An arginine projecting from a helix marked one side of the binding site on the bacterial DUF5655 domain-containing protein studied here. The starting binder was an antibody Fv, whose heavy chain (HC) and light chain (LC) variable domains are each numbered sequentially rather than by an antibody convention.

Target sequence: MVETQITIDSHFQGKGENVKVIYDRLLSSLRAFGHVHEAPKKGSIHLDHKSGFAGVYLRKNHILLHFRTEYAIDSSRIQKQQQLSARRFKHTVRLDGTSQIDSELLSWLKNAYLLAS

Starting Fv: VH: QVQLQESGPGLVKPSETLSLTCTVSGGSINSNYYFWGWIRQPPGKGLEWIGSILGEDLTLYNPSLKSRVTISVDTSKNQFSLKMNSMTAADTAVYYCARHGYLYSKSRSNYSYNVFDYWGQGTLVTVSS VL: QSALTQPPSVSGAPGQRVAISCTGSSALIDEGNPVHWYQQLPRTAPKLLIYGASDRASGVPDRFSGSQSGTSASLVITGLQPEDEADYFCQSNDIIRMARVFGTGTKVTVL

The predicted pose of the binder on its target:
Amino acid sequence: MVETQITIDSHFQGKGENVKVIYDRLLSSLRAFGHVHEAPKKGSIHLDHKSGFAGVYLRKNHILLHFRTEYAIDSSRIQKQQQLSARRFKHTVRLDGTSQIDSELLSWLKNAYLLAS
Amino acid sequence: QVQLQESGPGLVKPSETLSLTCTVSGGSINSNYYFWGWIRQPPGKGLEWIGSILGEDLTLYNPSLKSRVTISVDTSKNQFSLKMNSMTAADTAVYYCARHGYLYSKSRSNYSYNVFDYWGQGTLVTVSS
Amino acid sequence: QSALTQPPSVSGAPGQRVAISCTGSSALIDEGNPVHWYQQLPRTAPKLLIYGASDRASGVPDRFSGSQSGTSASLVITGLQPEDEADYFCQSNDIIRMARVFGTGTKVTVL
């Protein structure tokens, strides 16, 4: 049995070519905030500033992006929302292409990034 | 290799809209990795970032200017543009376009981000009645 | 208030050492948010000089060096030459405002 090393690259095995393009654009966009560390886990890639601010789940032809904010987001772009406490909300956004990585998404992720201190 | 060149009017009347274009050669503006930005410098003063765009969809703006600034891309011409409404004498400045993104840091064995590595020559815009 | 503060001017004779400070809040300068430096010769566009706090851009002489500690960064020019007479700007990233921020600028005068 070959022991599997969990790397960023290993997460893209079996995924469509567009998934890497979306991921690269997402990462470049988030680095407009500052440092972003990629922490590959068994089922996801965590994005860390000083602590985790987002979770990236690669699917065959899209990305599911998880993040937390201090407020509920009222948008059809939110596929799933869970209130964790009075001022913490976990959100899921589906990314099918690079055009969805826009200033609105970044404004939401900015709150998540700042919370991870 | 990458070269940027600003074009547009050098004189704008008060209250009117400034429209500038930056033409990029030696690279594509429709990349996954680089922001394309506008910076201005009033005569004898410092540099002020106006805003930047990544691809066609992600814009970042200086919050003090955001209400009157629009940055857009024309990928067919490999150009990006600045529109700034309601110009006043305080907006008289040299306007630069520039690329920013990332460069490899040998000292850190990793990339450094948000670096303005290529600049246009600048174009003076005077706001005068 | 989001500002990168530099001394307005520094001067030195040819061959001497000058240092330019750049200070800001921890939101503007820390290990994950290093400062970049630009040289602007008279009547020209700025040019990248130092990035990532300490790496020299291509073609920059090794008499230019940068460092960063805490919320402060420094550009040092050793062996000062007449052609180093220019304005120097630091730059970083303001995460709170999602903005690129330039320092107030320092004029280096060669005596």

That arginine, target Arg25, lay on a helix that also presented Asp24, Ser28, Ser29, Arg31, Ala32 and Phe33. The HC loops covered much of this helix, while LC CDR-L3 met target Phe33 and a second helix carrying Leu106, Lys110, Tyr113 and Leu114. All structures and binding outcomes described here are predictions, with no experimental measurements behind them. Each mutant was compared with the parent sequence, the best design at that point.

HC Gly55His added a side chain to CDR-H2 where the glycine had only grazed target Arg25. In the calculations, the substitution appeared to compromise binding. The histidine lay against and hydrogen-bonded to Arg25 and also bonded to the backbone of target Ile101, but LC Asn93 lost its hydrogen bonds to the backbone of target Ala32 and Phe33. Accommodating the ring may have shifted the Fv, trading established bonds for new ones.

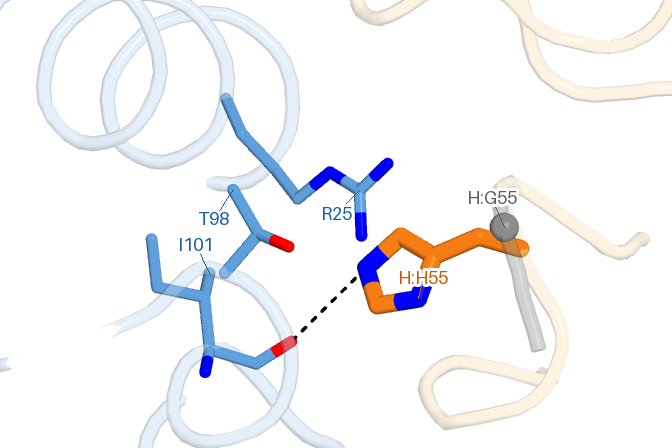
HC Gly55His beside target Arg25, Thr98 and Ile101, with the old side chain in gray, the new one in orange and target residues in blue. In every panel, a dashed line is a polar contact in that particular model; some don't hold up in repeat predictions, and the text doesn't count them.

HC Leu58Tyr replaced a CDR-H2 leucine nestled among target Ser29, Asp102, Ser103 and Leu106. When tyrosine was introduced, predicted affinity fell sharply. The ring retained only the Ser29 and Leu106 contacts, and neighbouring HC Asp57 left target Ser99 to form a salt bridge with target Arg25. The space between the helices was probably a poor fit for a long, flat side chain.

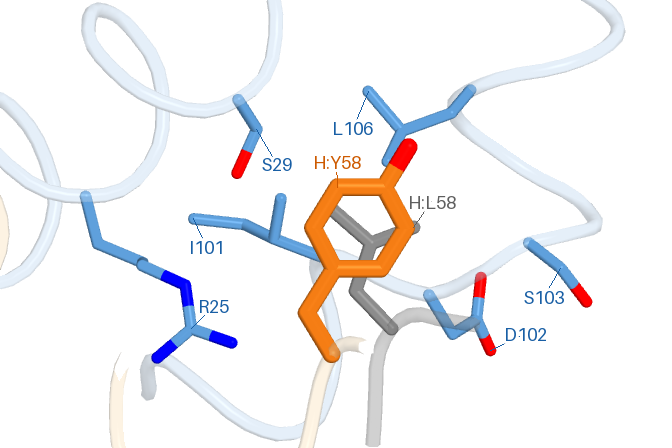
HC Leu58Tyr with target Arg25, Ser29, Ile101, Asp102, Ser103 and Leu106.

Further along CDR-H2, HC Leu60Asn altered a residue in only marginal contact with target Ala32 and Leu106. The computed verdict was a severely impaired binder. No reliable binding pose emerged, so contacts could not be assigned. Asparagine is close to leucine in size, which suggested that its polarity was unwelcome beside these nonpolar residues.

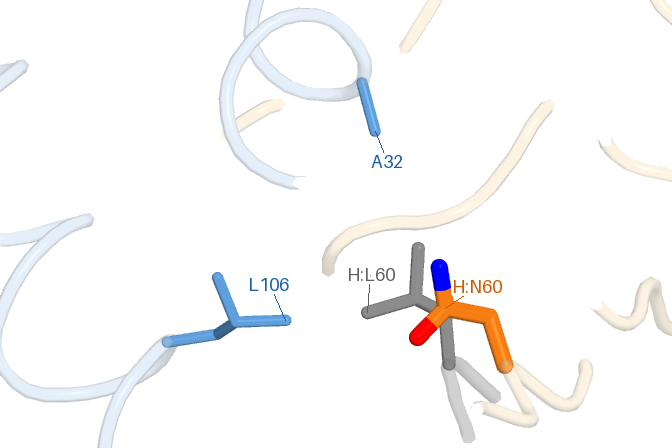
HC Leu60Asn near target Ala32 and Leu106.

HC Leu60Asp placed a negative charge at the same lightly contacting position. In this mutant, the modelled hold on the target was far weaker, and the complex again could not be placed with confidence. A carboxylate is costly to shield from water without a partner, and neither nearby target side chain could provide one.

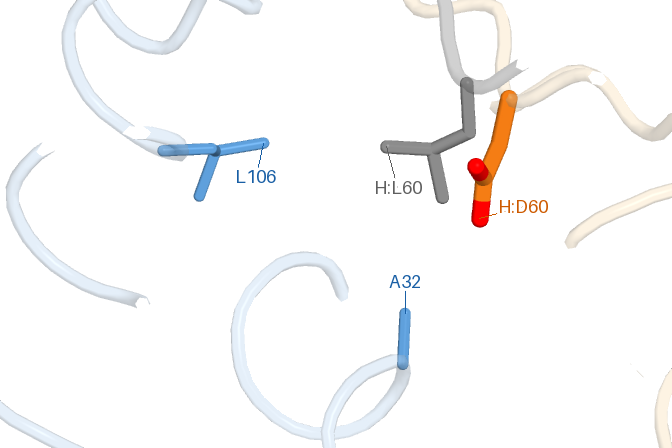
HC Leu60Asp near target Ala32 and Leu106.

HC Leu60Val kept a hydrocarbon side chain facing target Ala32 and Leu106, but shortened it. By prediction, this substitution probably impaired binding to a large degree. Valine made no persistent target contact, HC Leu54 came away from target Arg25, and HC Asp57 again exchanged target Ser99 for Arg25. Polarity alone therefore could not account for this position. Leucine's particular shape may have supported the loop, although its sparse target contacts did not explain such large losses.

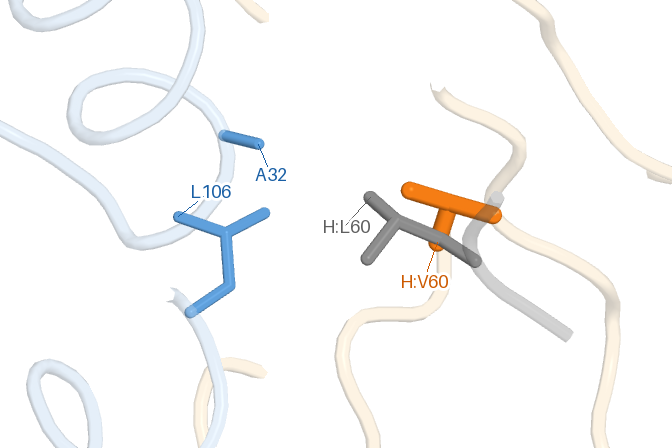
HC Leu60Val near target Ala32 and Leu106.

HC Leu54Lys changed the CDR-H2 residue that rested across target Arg25, Ser28 and Ser29. Binding was evaluated computationally, and the substitution hurt it badly. Lysine stayed against Arg25 and hydrogen-bonded to Ser28, but no longer covered either serine. HC Asn32 also lost a hydrogen bond to Arg25, and HC Leu58 and LC Ile95 each gave up some packing. A positive charge beside the arginine, with poorer coverage of the helix, was the likely cause.

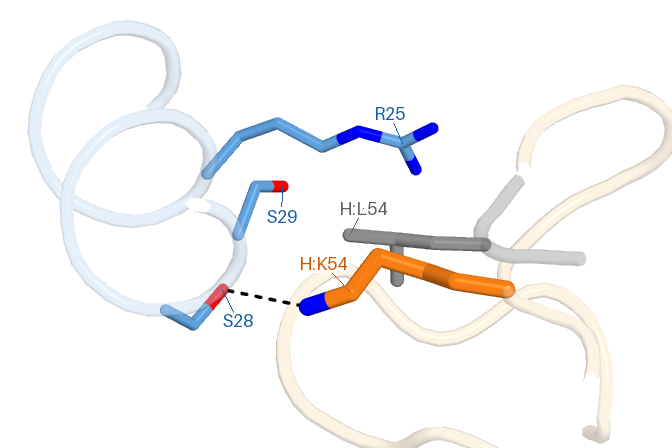
HC Leu54Lys with target Arg25, Ser28 and Ser29.

In CDR-H1, HC Phe35Trp enlarged an aromatic residue that sat against target Ala32. In the models, the substitution appeared to boost binding. Tryptophan preserved that contact and added a hydrogen bond to the backbone of target Ser28, although HC Asp57 lost contact with target Ser99. The indole NH, a donor that phenylalanine lacks, plausibly explained the gain. This mutant became the parent sequence.

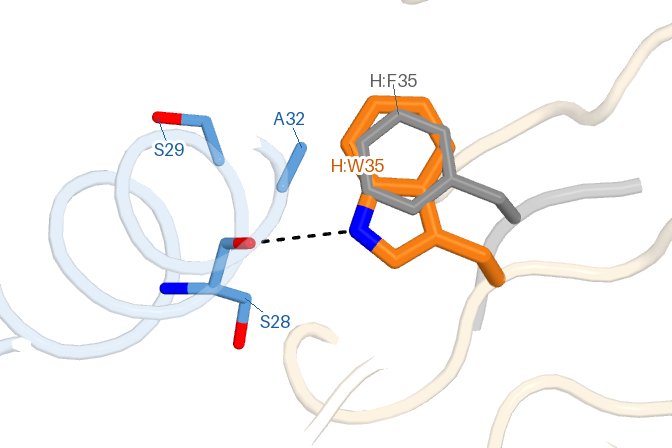
HC Phe35Trp with target Ser28, Ser29 and Ala32.

LC Ile95Val removed one carbon from a CDR-L3 side chain lying against target Phe33, Tyr113 and Leu114. With valine in place, predicted affinity held roughly steady. All of these contacts survived, suggesting that either branched aliphatic residue could serve this hydrophobic patch. The parent sequence kept isoleucine.

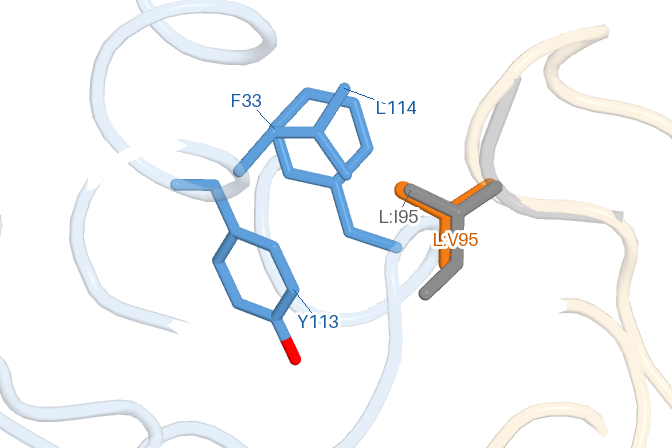
LC Ile95Val with target Phe33, Tyr113 and Leu114.

HC Thr59Lys introduced a long, charged side chain at a CDR-H2 position that only brushed target Ser103. The calculations returned an essentially equivalent binder. Lysine remained just as peripheral, presumably leaving its charge in solvent, and the substitution was not carried forward.

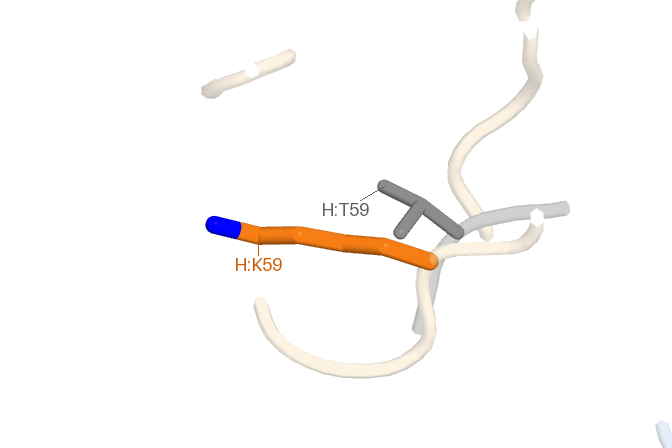
HC Thr59Lys, with no target residue close enough to be drawn.

HC Leu58Ile exchanged the leucine, now in contact with target Ser29, Asp102 and Leu106, for its isomer. The mutant's predicted grip on the target was much weaker. Isoleucine touched target Arg25 and Ile101 instead, and a backbone hydrogen bond between LC Gly32 and target His35 disappeared. Since size and hydrophobicity were essentially conserved, branching nearer the backbone had probably steered the side chain away from leucine's seat.

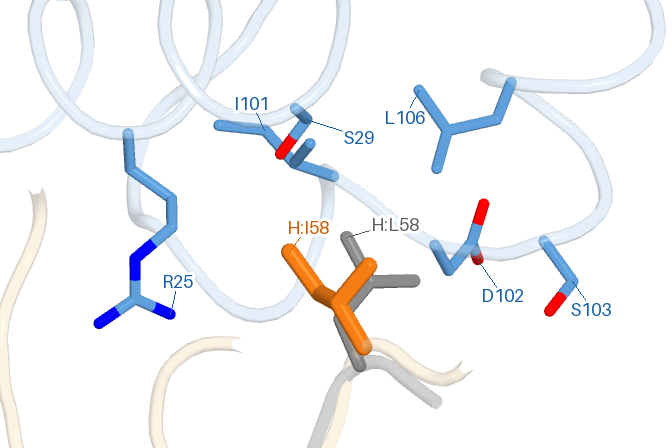
HC Leu58Ile with target Arg25, Ser29, Ile101, Asp102, Ser103 and Leu106.

HC Leu58Pro put a backbone-linked ring in place of the same contacts with target Ser29, Asp102 and Leu106. The modelling indicated that this probably impaired binding severely, and it yielded no dependable pose. Proline lacks leucine's reach and may also have distorted CDR-H2. Together with the tyrosine and isoleucine mutants, it pointed to a close shape requirement.

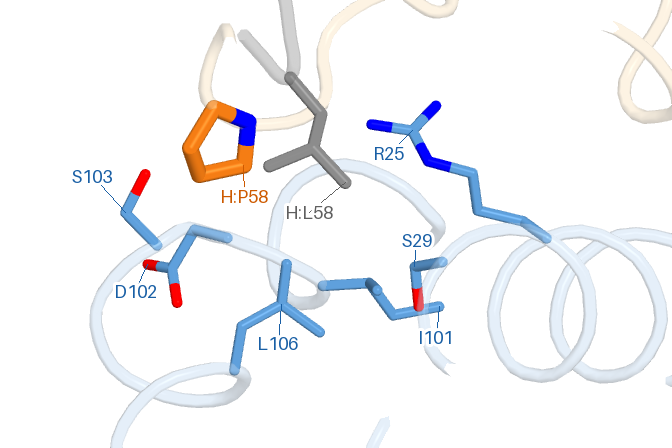
HC Leu58Pro, laid onto the pose of the earlier design, with target Arg25, Ser29, Ile101, Asp102, Ser103 and Leu106.

In CDR-H3, HC Tyr113Pro removed a ring that both leaned on and hydrogen-bonded to target Arg31. On evaluation, the substitution was predicted to help binding. Proline fitted against target Arg31 and Gly34, while HC Tyr102 gained contact with target Ser28 and HC Tyr111 with Arg31. The smaller, rigid residue may have let the loop settle closer, outweighing the loss of the tyrosine's hydrogen bond and of another from HC Asn32 to the target Val21 backbone. The new parent sequence carried HC Trp35 and Pro113.

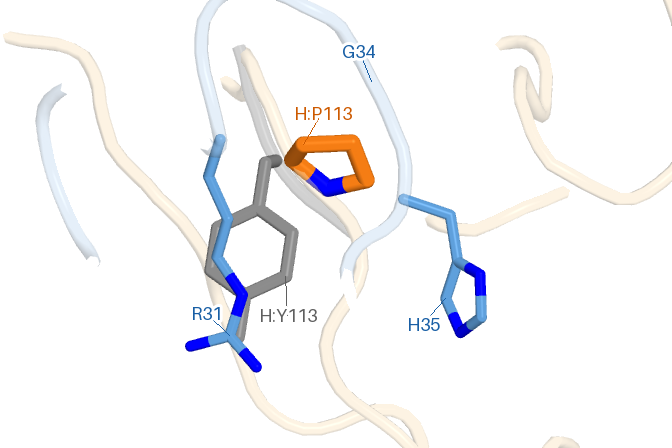
HC Tyr113Pro with target Arg31, Gly34 and His35.

Next to the proline, HC Asn114Ile replaced a polar residue that, in this parent sequence, only skimmed target Arg31, Ala32 and Gly34. The substitution appeared to compromise predicted binding. Isoleucine packed against Arg31 and Ala32, and some polar contacts formed elsewhere, but HC Pro113 moved from Arg31 to target His35 and LC Asn93 lost its bonds to the target Ala32 and Phe33 backbone. A bulky nonpolar group had probably crowded these exposed backbone atoms, so asparagine was retained.

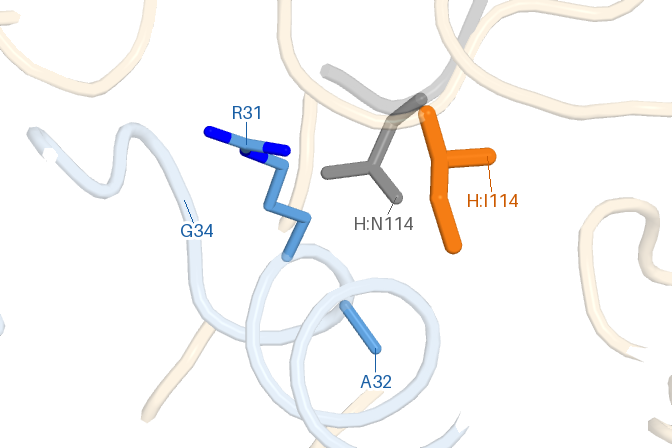
HC Asn114Ile with target Arg31, Ala32 and Gly34.

HC Tyr33Ile replaced a CDR-H1 tyrosine that lay against target Asp24 and hydrogen-bonded to it. Once isoleucine was introduced, computed affinity rose. It kept the Asp24 packing, and its backbone bonded to target Ser28 in place of that of HC Asn32. Asn32 gained a backbone hydrogen bond with target Arg25 and contact with target Thr98, while HC Leu54 traded its packing on Arg25 for a backbone bond. The more compact side chain seemed to allow a better main-chain fit along the helix, and it was carried forward.

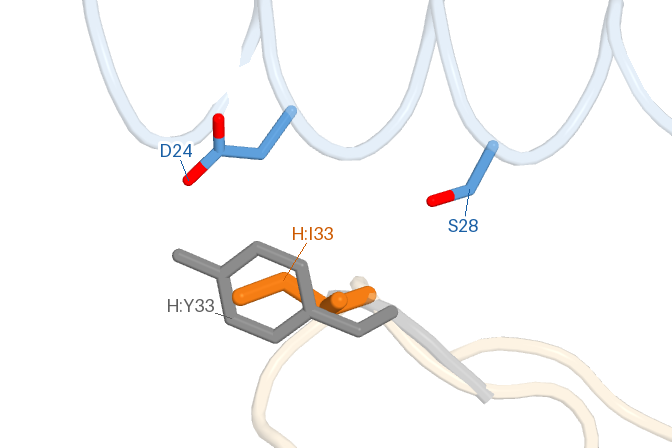
HC Tyr33Ile with target Asp24 and Ser28.

The best design thus combined HC Tyr33Ile, Phe35Trp and Tyr113Pro with an unchanged LC. It was predicted to bind far better than the starting Fv, with a confidently modelled interface.

Final Fv: VH: QVQLQESGPGLVKPSETLSLTCTVSGGSINSNIYWWGWIRQPPGKGLEWIGSILGEDLTLYNPSLKSRVTISVDTSKNQFSLKMNSMTAADTAVYYCARHGYLYSKSRSNYSPNVFDYWGQGTLVTVSS VL: QSALTQPPSVSGAPGQRVAISCTGSSALIDEGNPVHWYQQLPRTAPKLLIYGASDRASGVPDRFSGSQSGTSASLVITGLQPEDEADYFCQSNDIIRMARVFGTGTKVTVL

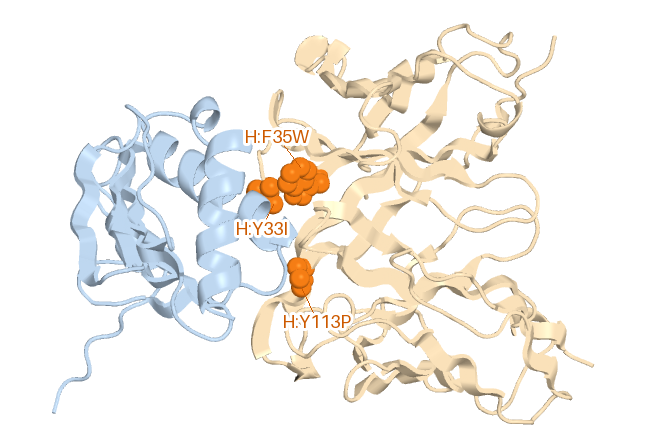
The final complex, with the target in pale blue, the binder in pale orange and side chains that differ from the start as orange spheres.

Overall, the predictions favored close coverage of the target helix from Asp24 to Phe33, secured by hydrogen bonds involving backbone atoms. On the HC, this meant a compact aliphatic residue at position 33, an aromatic hydrogen-bond donor at 35, proline at 113 against target Arg31 and Gly34, and a small polar residue at 114. In CDR-H2 they favored glycine at 55 and leucine at 54, 58 and 60, while position 59 tolerated threonine or lysine. On the LC, they accepted isoleucine or valine at 95 against target Phe33, Tyr113 and Leu114, and every improved design kept the bonds from Asn93 to the target Ala32 and Phe33 backbone. They disfavored positive charge at HC 54 beside target Arg25, reshaping or adding polarity to the CDR-H2 leucines, and added bulk that won local contacts at the expense of those LC Asn93 bonds.